Shaping a Minibinder for a Germin-like Protein

Our target is a eukaryotic germin-like protein, or possibly one domain of it. The site is a largely hydrophobic face of its beta strands, together with a neighbouring strand edge.

Target sequence: MAMIQLGPCAMLPPHYHPRGSNYVVAIKGNTTTYMIQENGAPLVTELLTPGKMTIFPRASLHAMQNTGCGESQLVSALSSTDTGTHNFLNGLFQMPEVVVNAAFGSPEGGAMQWAGVVPAVGYGAMKGDAQCLARCESMNRDGKQ

Starting binder, 63 residues: SLSYILSQAGEMTKKEAIEVLKQLKRYMREEEGDLGNARALQVIIDVIKEFPDDTEIQLYFNL

Predicted structure:
């Protein structure tokens, strides 16, 4: 069991767990989750408010963001003590440059320029999307939440 | 059956949600032999028990 606590707009980036499923129930705030089970499956988007639960099946690509300007809190229960975590972008950019560039359809280069801006594994939650950040900054200036 | 358990997903009372999760936990343990998923479901059950009794619960099953 883990407690997930996210500040305004904070995001856990796209990742998956190789060896376990993740059961998540929201306790506080508004957290939006995104899940793709595999190529060809639809994007599942869910807004988790307190009392709402979702499941990220083993190996599903998923992310979550506090889409509110207050604190959000969730409980995460993993189906294994050794599920593994694979942050998608960190894994992708560990590949050789020639492979990454070719995978982007641009074997001449350019794609690897983004590797340097991906936060290291262990950085924790990201700042979140630009619209959320702008909205919450505007509300802070006006004294709104 | 799993189909039946999953067909109970959606908005429900706290008591109904706990019962659905217990059915899923039993299925995972007894039909799949999956003690890890069963244990994780028990954690979720214990968390839901701490909500006020009049809380509306939503279960999204992505299985």
């Amino acid at each position: 069991m883990a407690m997930i606590q996210l500040g305004p707009c904070a995001m856990l980036p796209p990742h998956y767990h190789p060896r376990g499923s993740n059961y998540v129930v929201a306790i506080k705030g508004n957290t939006t989750t995104y899940m793709i089970q595999e190529n060809g499956a639809p994007l599942v988007t869910e807004l988790l408010t307190p009392g709402k639960m979702t499941i990220f099946p083993r190996a599903s690509l998923h992310a979550m963001q506090n889409t509110g300007c207050g604190e959000s809190q969730l409980v995460s229960a993993l189906s294994s003590t050794d599920t593994g975590t694979h942050n998608f972008l960190n894994g992708l950019f560990q590949m050789p440059e020639v492979v990454v560039n070719a995978a982007f359809g641009s074997p001449e280069g350019g794609a690897m320029q983004w590797a340097g801006v991906v936060p290291a594994v262990g950085y924790g939650a990201m700042k979140g999307d630009a619209q959320c950040l702008a909205r919450c900054e505007s509300m802070n200036r006006d004294g709104k939440q | 059956s799993l189909s039946y358990i999953l067909s109970q997903a959606g908005e429900m009372t706290k008591k109904e949600a706990i019962e659905v999760l217990k059915q899923l936990k039993r299925y995972m343990r007894e039909e799949e032999g999956d003690l890890g998923n069963a244990r994780a479901l028990q954690v979720i059950i214990d968390v839901i028990k701490e909500f006020p009794d009049d809380t509306e619960i939503q279960l999204y099953f992505n299985l």

The binder's third helix lies across target Y23, V25 and A77, while its second strand and tail follow target G51 to I55. All structures and outcomes here are computed predictions, with nothing measured at the bench. Mutations are always in the binder, and each round is compared with the baseline, the best design so far.

1. We begin with M12K and Y60F. M12, in the first strand, has no steady target contact; tail residue Y60 rests against target E46, L48, K52, M53 and T54. Do you predict that the target is held more firmly? Result: No, far less firmly, by prediction. The variant cannot be placed reliably on the target, so no contacts explain the loss.

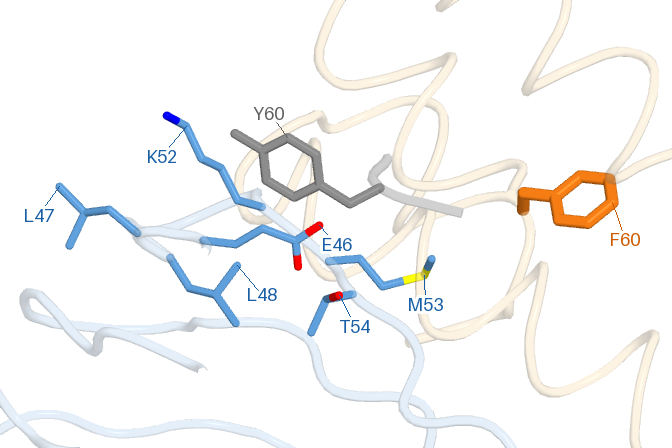
Y60F overlaid on the earlier pose near target E46, L48 and M53, with the old side chain gray, the new orange and target residues blue. These views use one predicted model apiece and draw its polar contacts as dashes; a bond that most other predictions lack is treated as absent in the text.

2. Next come N37S, T55S and Q58E. Helical N37 touches target Y23 and S79, loop residue T55 has no lasting partner, and Q58 lies against target K52 while pairing with the strand edge. If built, would this variant beat the baseline? Result: Most likely, yes, and all three mutations carry forward. S37 keeps a hydrogen bond to target Y23, and E58 adds a salt bridge to target K52. Charge pairing plausibly helps, though its share is not isolated.

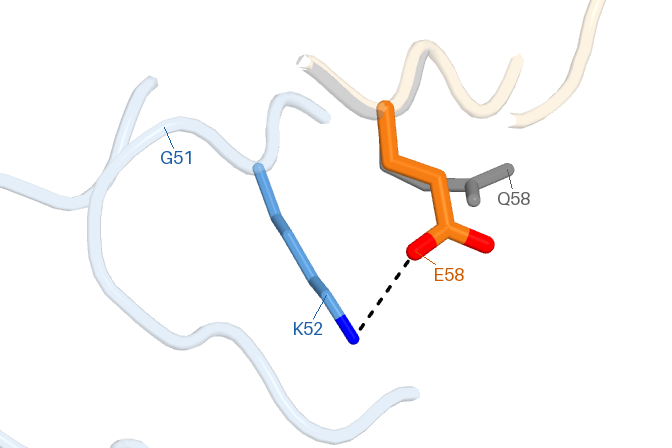
Q58E beside target G51 and K52.

3. Consider L24M and A40G. L24, in the second helix, grazes target I55; A40, in the third, sits against target Y23 and A77. Is the pair expected to improve, impair or maintain binding? Result: Likely impairs. M24 has no steady contact and G40 only brushes target A77. Glycine may both remove packing and loosen the helix, although L24M could contribute.

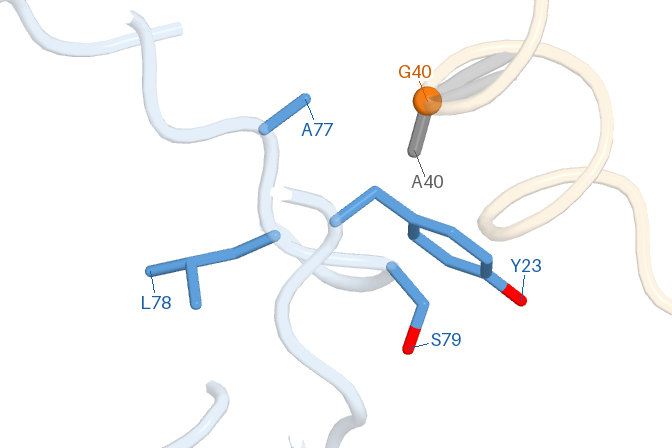
A40G near target Y23 and A77.

4. Now take I44F, I57L and L59W. Helical I44 meets target Y23, V25 and M53; strand residues I57 and L59 touch target G51 and M53, respectively. What happens to affinity? Result: Predicted affinity drops sharply, and no convincing complex emerges. Two bulkier side chains may overcrowd the interface, but we cannot single out a mutation.

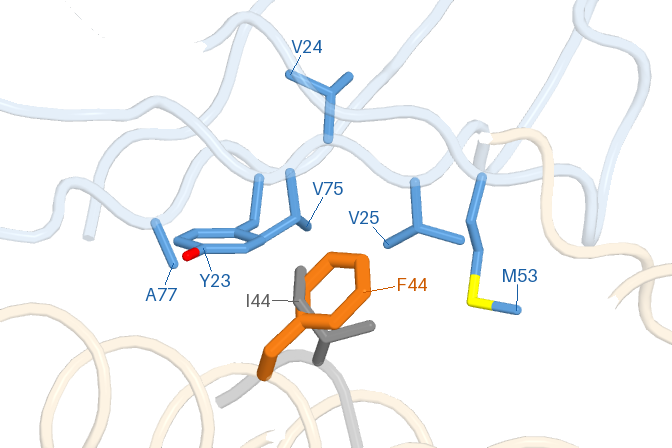
I44F among target Y23, V25 and M53.

5. L59I and F61Y change two residues that lean on target M53, with tail residue F61 also reaching target I55. Would you expect a firmer grip? Result: No, the modelled grip is weaker. I59 still meets target M53, but Y61 has no steady contact, and binder L63 leaves target I55. The added hydroxyl may suit this greasy patch poorly, or isoleucine's branching may shift the tail.

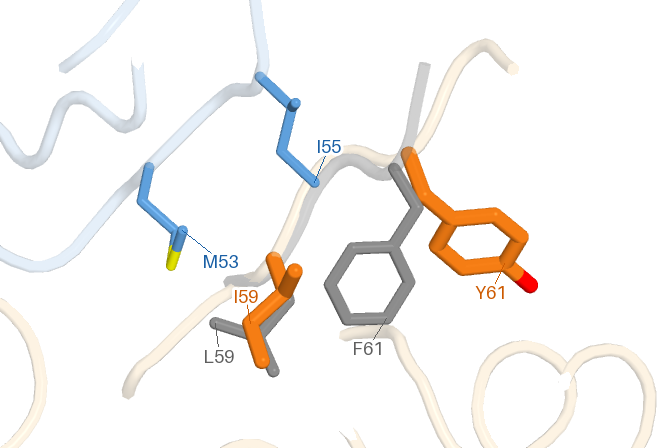
F61Y and L59I beside target M53 and I55.

6. Suppose we build E58D with N62L. E58 pairs with target K52; tail residue N62 touches target M35 and P57 and hydrogen-bonds to target T54 and the I55 backbone. Would this outdo the baseline? Result: Probably not; it would fall short. D58 preserves the salt bridge, whereas L62 touches only target V44. Leucine's side chain cannot hydrogen-bond, which may matter, though the shorter acid is not ruled out.

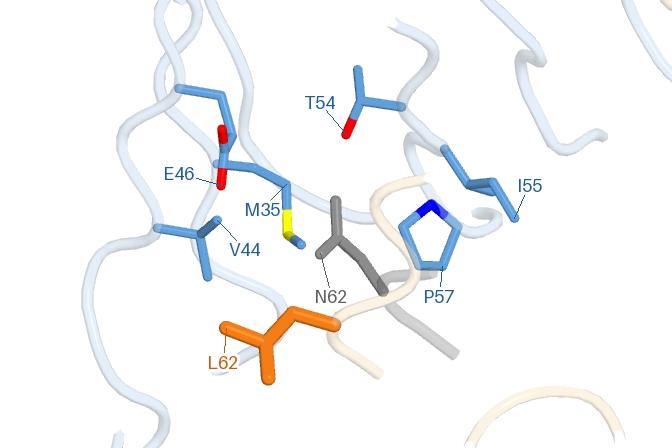
N62L near target M35, V44, T54 and I55.

7. D34Y alters a loop residue that just skims target S79. What is your prediction: better, worse or unchanged binding? Result: Likely worse. Y34 finds no stable partner, and binder L21 loses contact with target M53. The effect may be indirect, through the loop's shape.

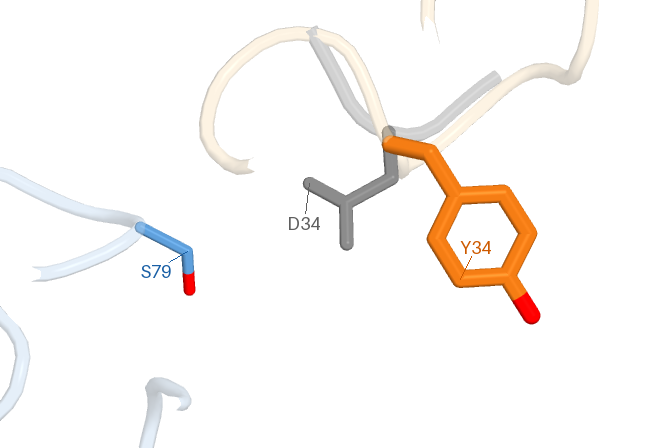
D34Y near target S79.

8. I57Q puts an amide on the second strand, where isoleucine rests against target G51. A basic question: what does that do to affinity? Result: It reduces predicted affinity. Q57 still touches target G51, but binder E58 loses its backbone hydrogen bond to that glycine, and binder I44 leaves target M53. Beta-branched isoleucine probably helps keep the strand aligned.

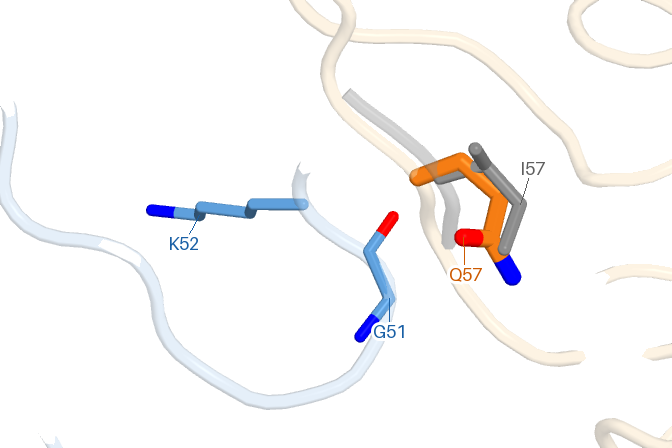
I57Q beside target G51 and K52.

9. L41E replaces a third-helix leucine lying against target Y23. I'm curious what you predict: is the target bound more firmly? Result: No, predicted binding is much weaker, with no dependable bound arrangement. Burying a carboxylate against an aromatic ring probably costs hydration while sacrificing hydrophobic packing.

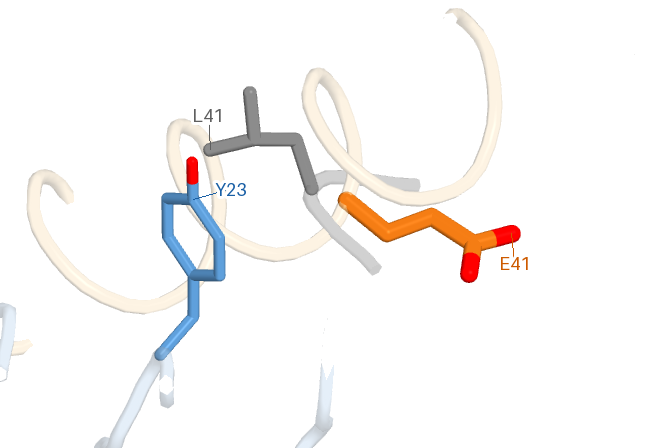
L41E overlaid on the earlier pose beside target Y23.

10. Take M28F and E50Q. M28, in the second helix, brushes target Y23; E50, in the third, makes no regular contact. Is this variant predicted to bind better than the baseline? Result: No; the two are predicted to be about even, so the baseline stays. F28 still only brushes that tyrosine and Q50 remains unengaged, suggesting that both positions are peripheral.

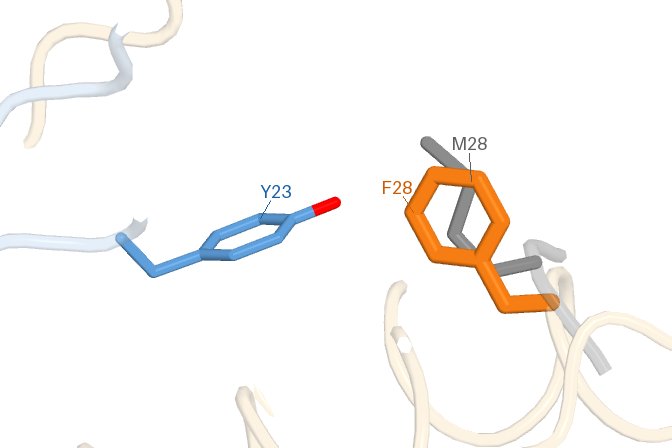
M28F near target Y23.

11. L41F and L63R replace the leucines touching target Y23 and, at the tail's end, target I55. Is modelled binding improved, impaired or maintained? Result: Likely impaired, and severely. F41 still meets target Y23, but R63 has no steady contact, and binder Y60 and N62 both lose interactions with target T54. The larger ring may displace the helix, or the charge may draw the tail toward water.

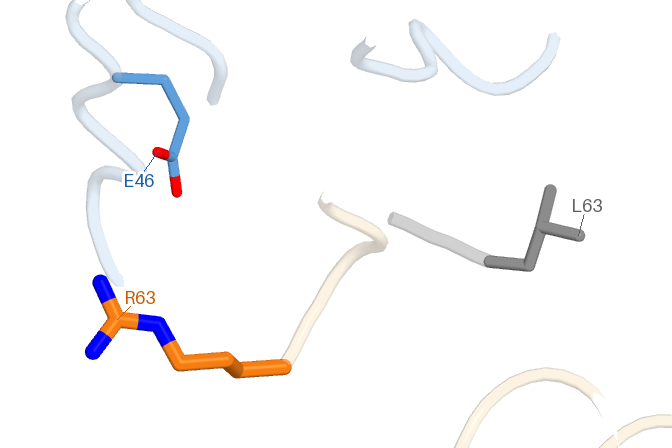
L63R near target E46, with the old binder overlaid on the new pose.

12. We return to M12K and Y60F, now on the baseline from round 2. M12 has no steady contact, and Y60 touches target E46, L48, M53 and T54. What do they do to affinity here? Result: They raise predicted affinity, and both are kept. K12 stays unengaged; F60 retains those neighbours and adds target K52. Binder I44 trades target M53 for V24, and binder N62 gains a hydrogen bond to target E46. Either mutation could be responsible. The contrast with round 1 suggests that the surrounding sequence matters, though the contacts do not show why.

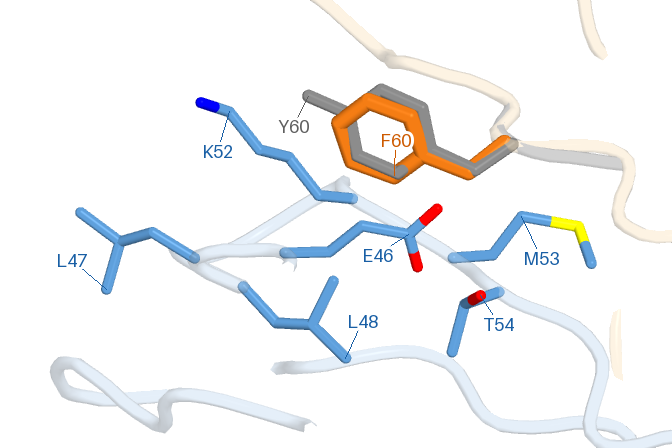
Y60F among target E46, L48, K52, M53 and T54.

13. F60K swaps the ring lying against target E46, L48, K52, M53 and T54 for a flexible, positive side chain. Is the hold any firmer? Result: No, it is predicted to be far weaker, and the binder finds no reliable placement. Any attraction to target E46 apparently cannot replace the ring's broad packing, and target K52 may repel lysine.

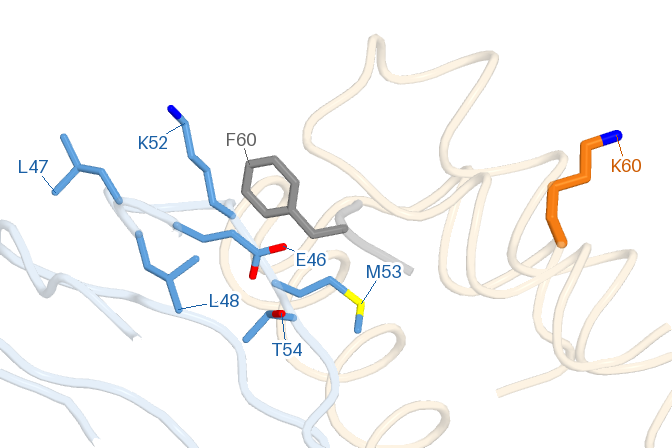
F60K overlaid on the earlier pose near target E46, L48 and K52.

14. F61A trims the tail ring that touches target I55 down to a methyl group. Assuming it were built, would it beat the baseline? Result: Probably not; it would fall far short. No trustworthy complex is predicted. Alanine is presumably too small to cover this hydrophobic spot.

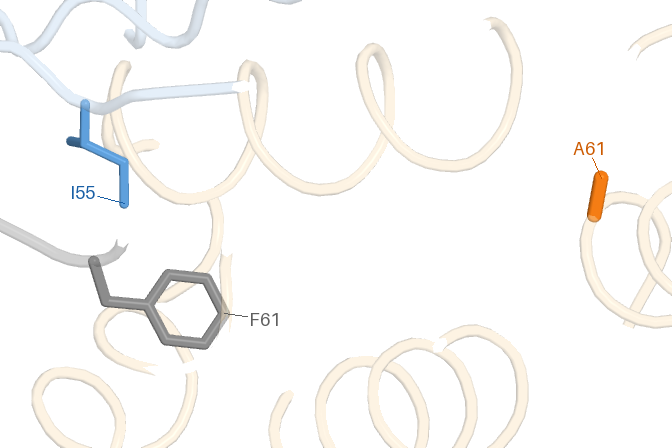
F61A overlaid on the earlier pose beside target I55.

15. N62Y replaces an asparagine that now touches target M35 and hydrogen-bonds to target E46, T54 and the I55 backbone. Would you estimate a gain, a loss or neither? Result: Likely neither, and N62 stays. Y62 lies against target M35, V44, E46 and P57, keeping a hydrogen bond to E46. Broader packing may offset the lost bonds.

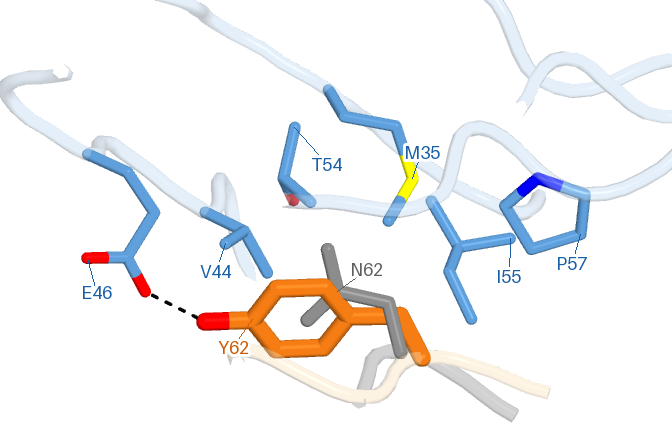
N62Y among target M35, V44, E46 and P57.

16. E58F changes the strand residue that forms a salt bridge with target K52 and backbone hydrogen bonds with target G51 and M53. What becomes of affinity? Result: Computed affinity falls steeply, and the binder's position becomes uncertain. This spot seems to prefer a polar side chain, especially one complementing the lysine.

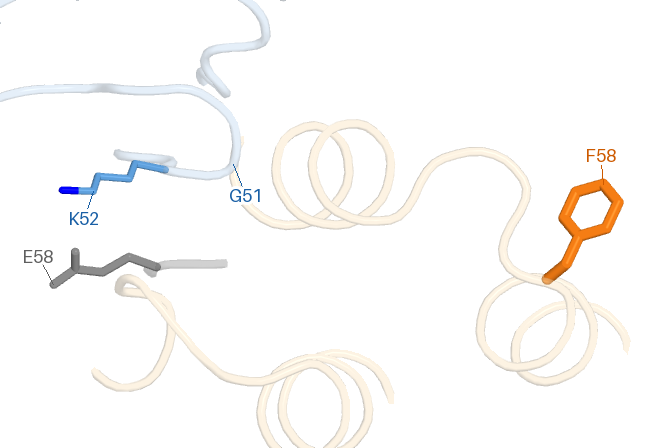
E58F overlaid on the earlier pose beside target G51 and K52.

17. A9G removes a methyl group from a loop residue with no steady target contact. What do you expect: is the target held more firmly? Result: Yes, more firmly in the prediction, and the mutation is kept. G9 has no steady contact either. Binder L63 gains target P57, while binder N62 loses target M35 and its hydrogen bonds to target T54 and I55. These shifts do not explain the gain; glycine may simply relax the loop.

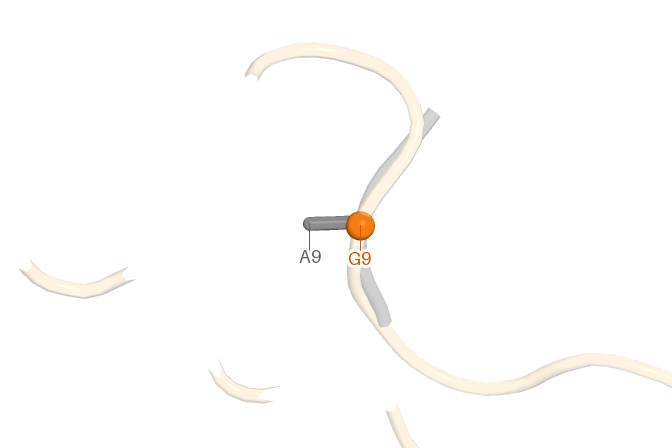
A9G, with no target residue close enough to draw.

The best design carries A9G, M12K, N37S, T55S, Q58E and Y60F. It is predicted to bind far better than the start, with a confidently modelled interface.

Final sequence: SLSYILSQGGEKTKKEAIEVLKQLKRYMREEEGDLGSARALQVIIDVIKEFPDDSEIELFFNL

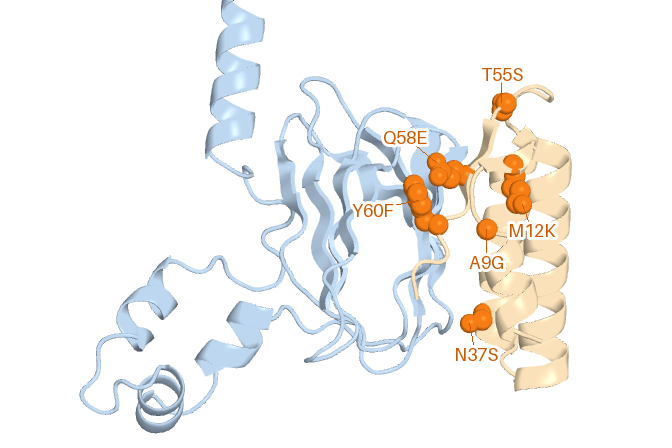
The final complex, with the target pale blue, the binder pale orange and side chains that differ from the start as orange spheres.

So what does this target want? The predictions favor a hydrophobic helix face, binder A40, L41, V43, I44 and V47, covering target Y23, V25, V75 and A77, with binder S37 hydrogen-bonding to the tyrosine. They also favor a strand paired with the backbone of target G51 and M53, carrying isoleucine at binder position 57, glutamate at 58 opposite target K52, and leucine at 59. In the binder's tail, they favor phenylalanine at 60, against target L48 and its neighbours, and at 61, against target M53 and I55. Binder position 62 accepts asparagine or tyrosine, both able to hydrogen-bond.

The predictions argue against an acid at binder position 41, lysine at 60, alanine at 61, phenylalanine at 58, glutamine at 57 and tyrosine at 34. More tentatively, since these mutations come in combinations, they discourage glycine at 40, bulky rings at 41, 44 and 59, tyrosine at 61, leucine at 62 and arginine at 63.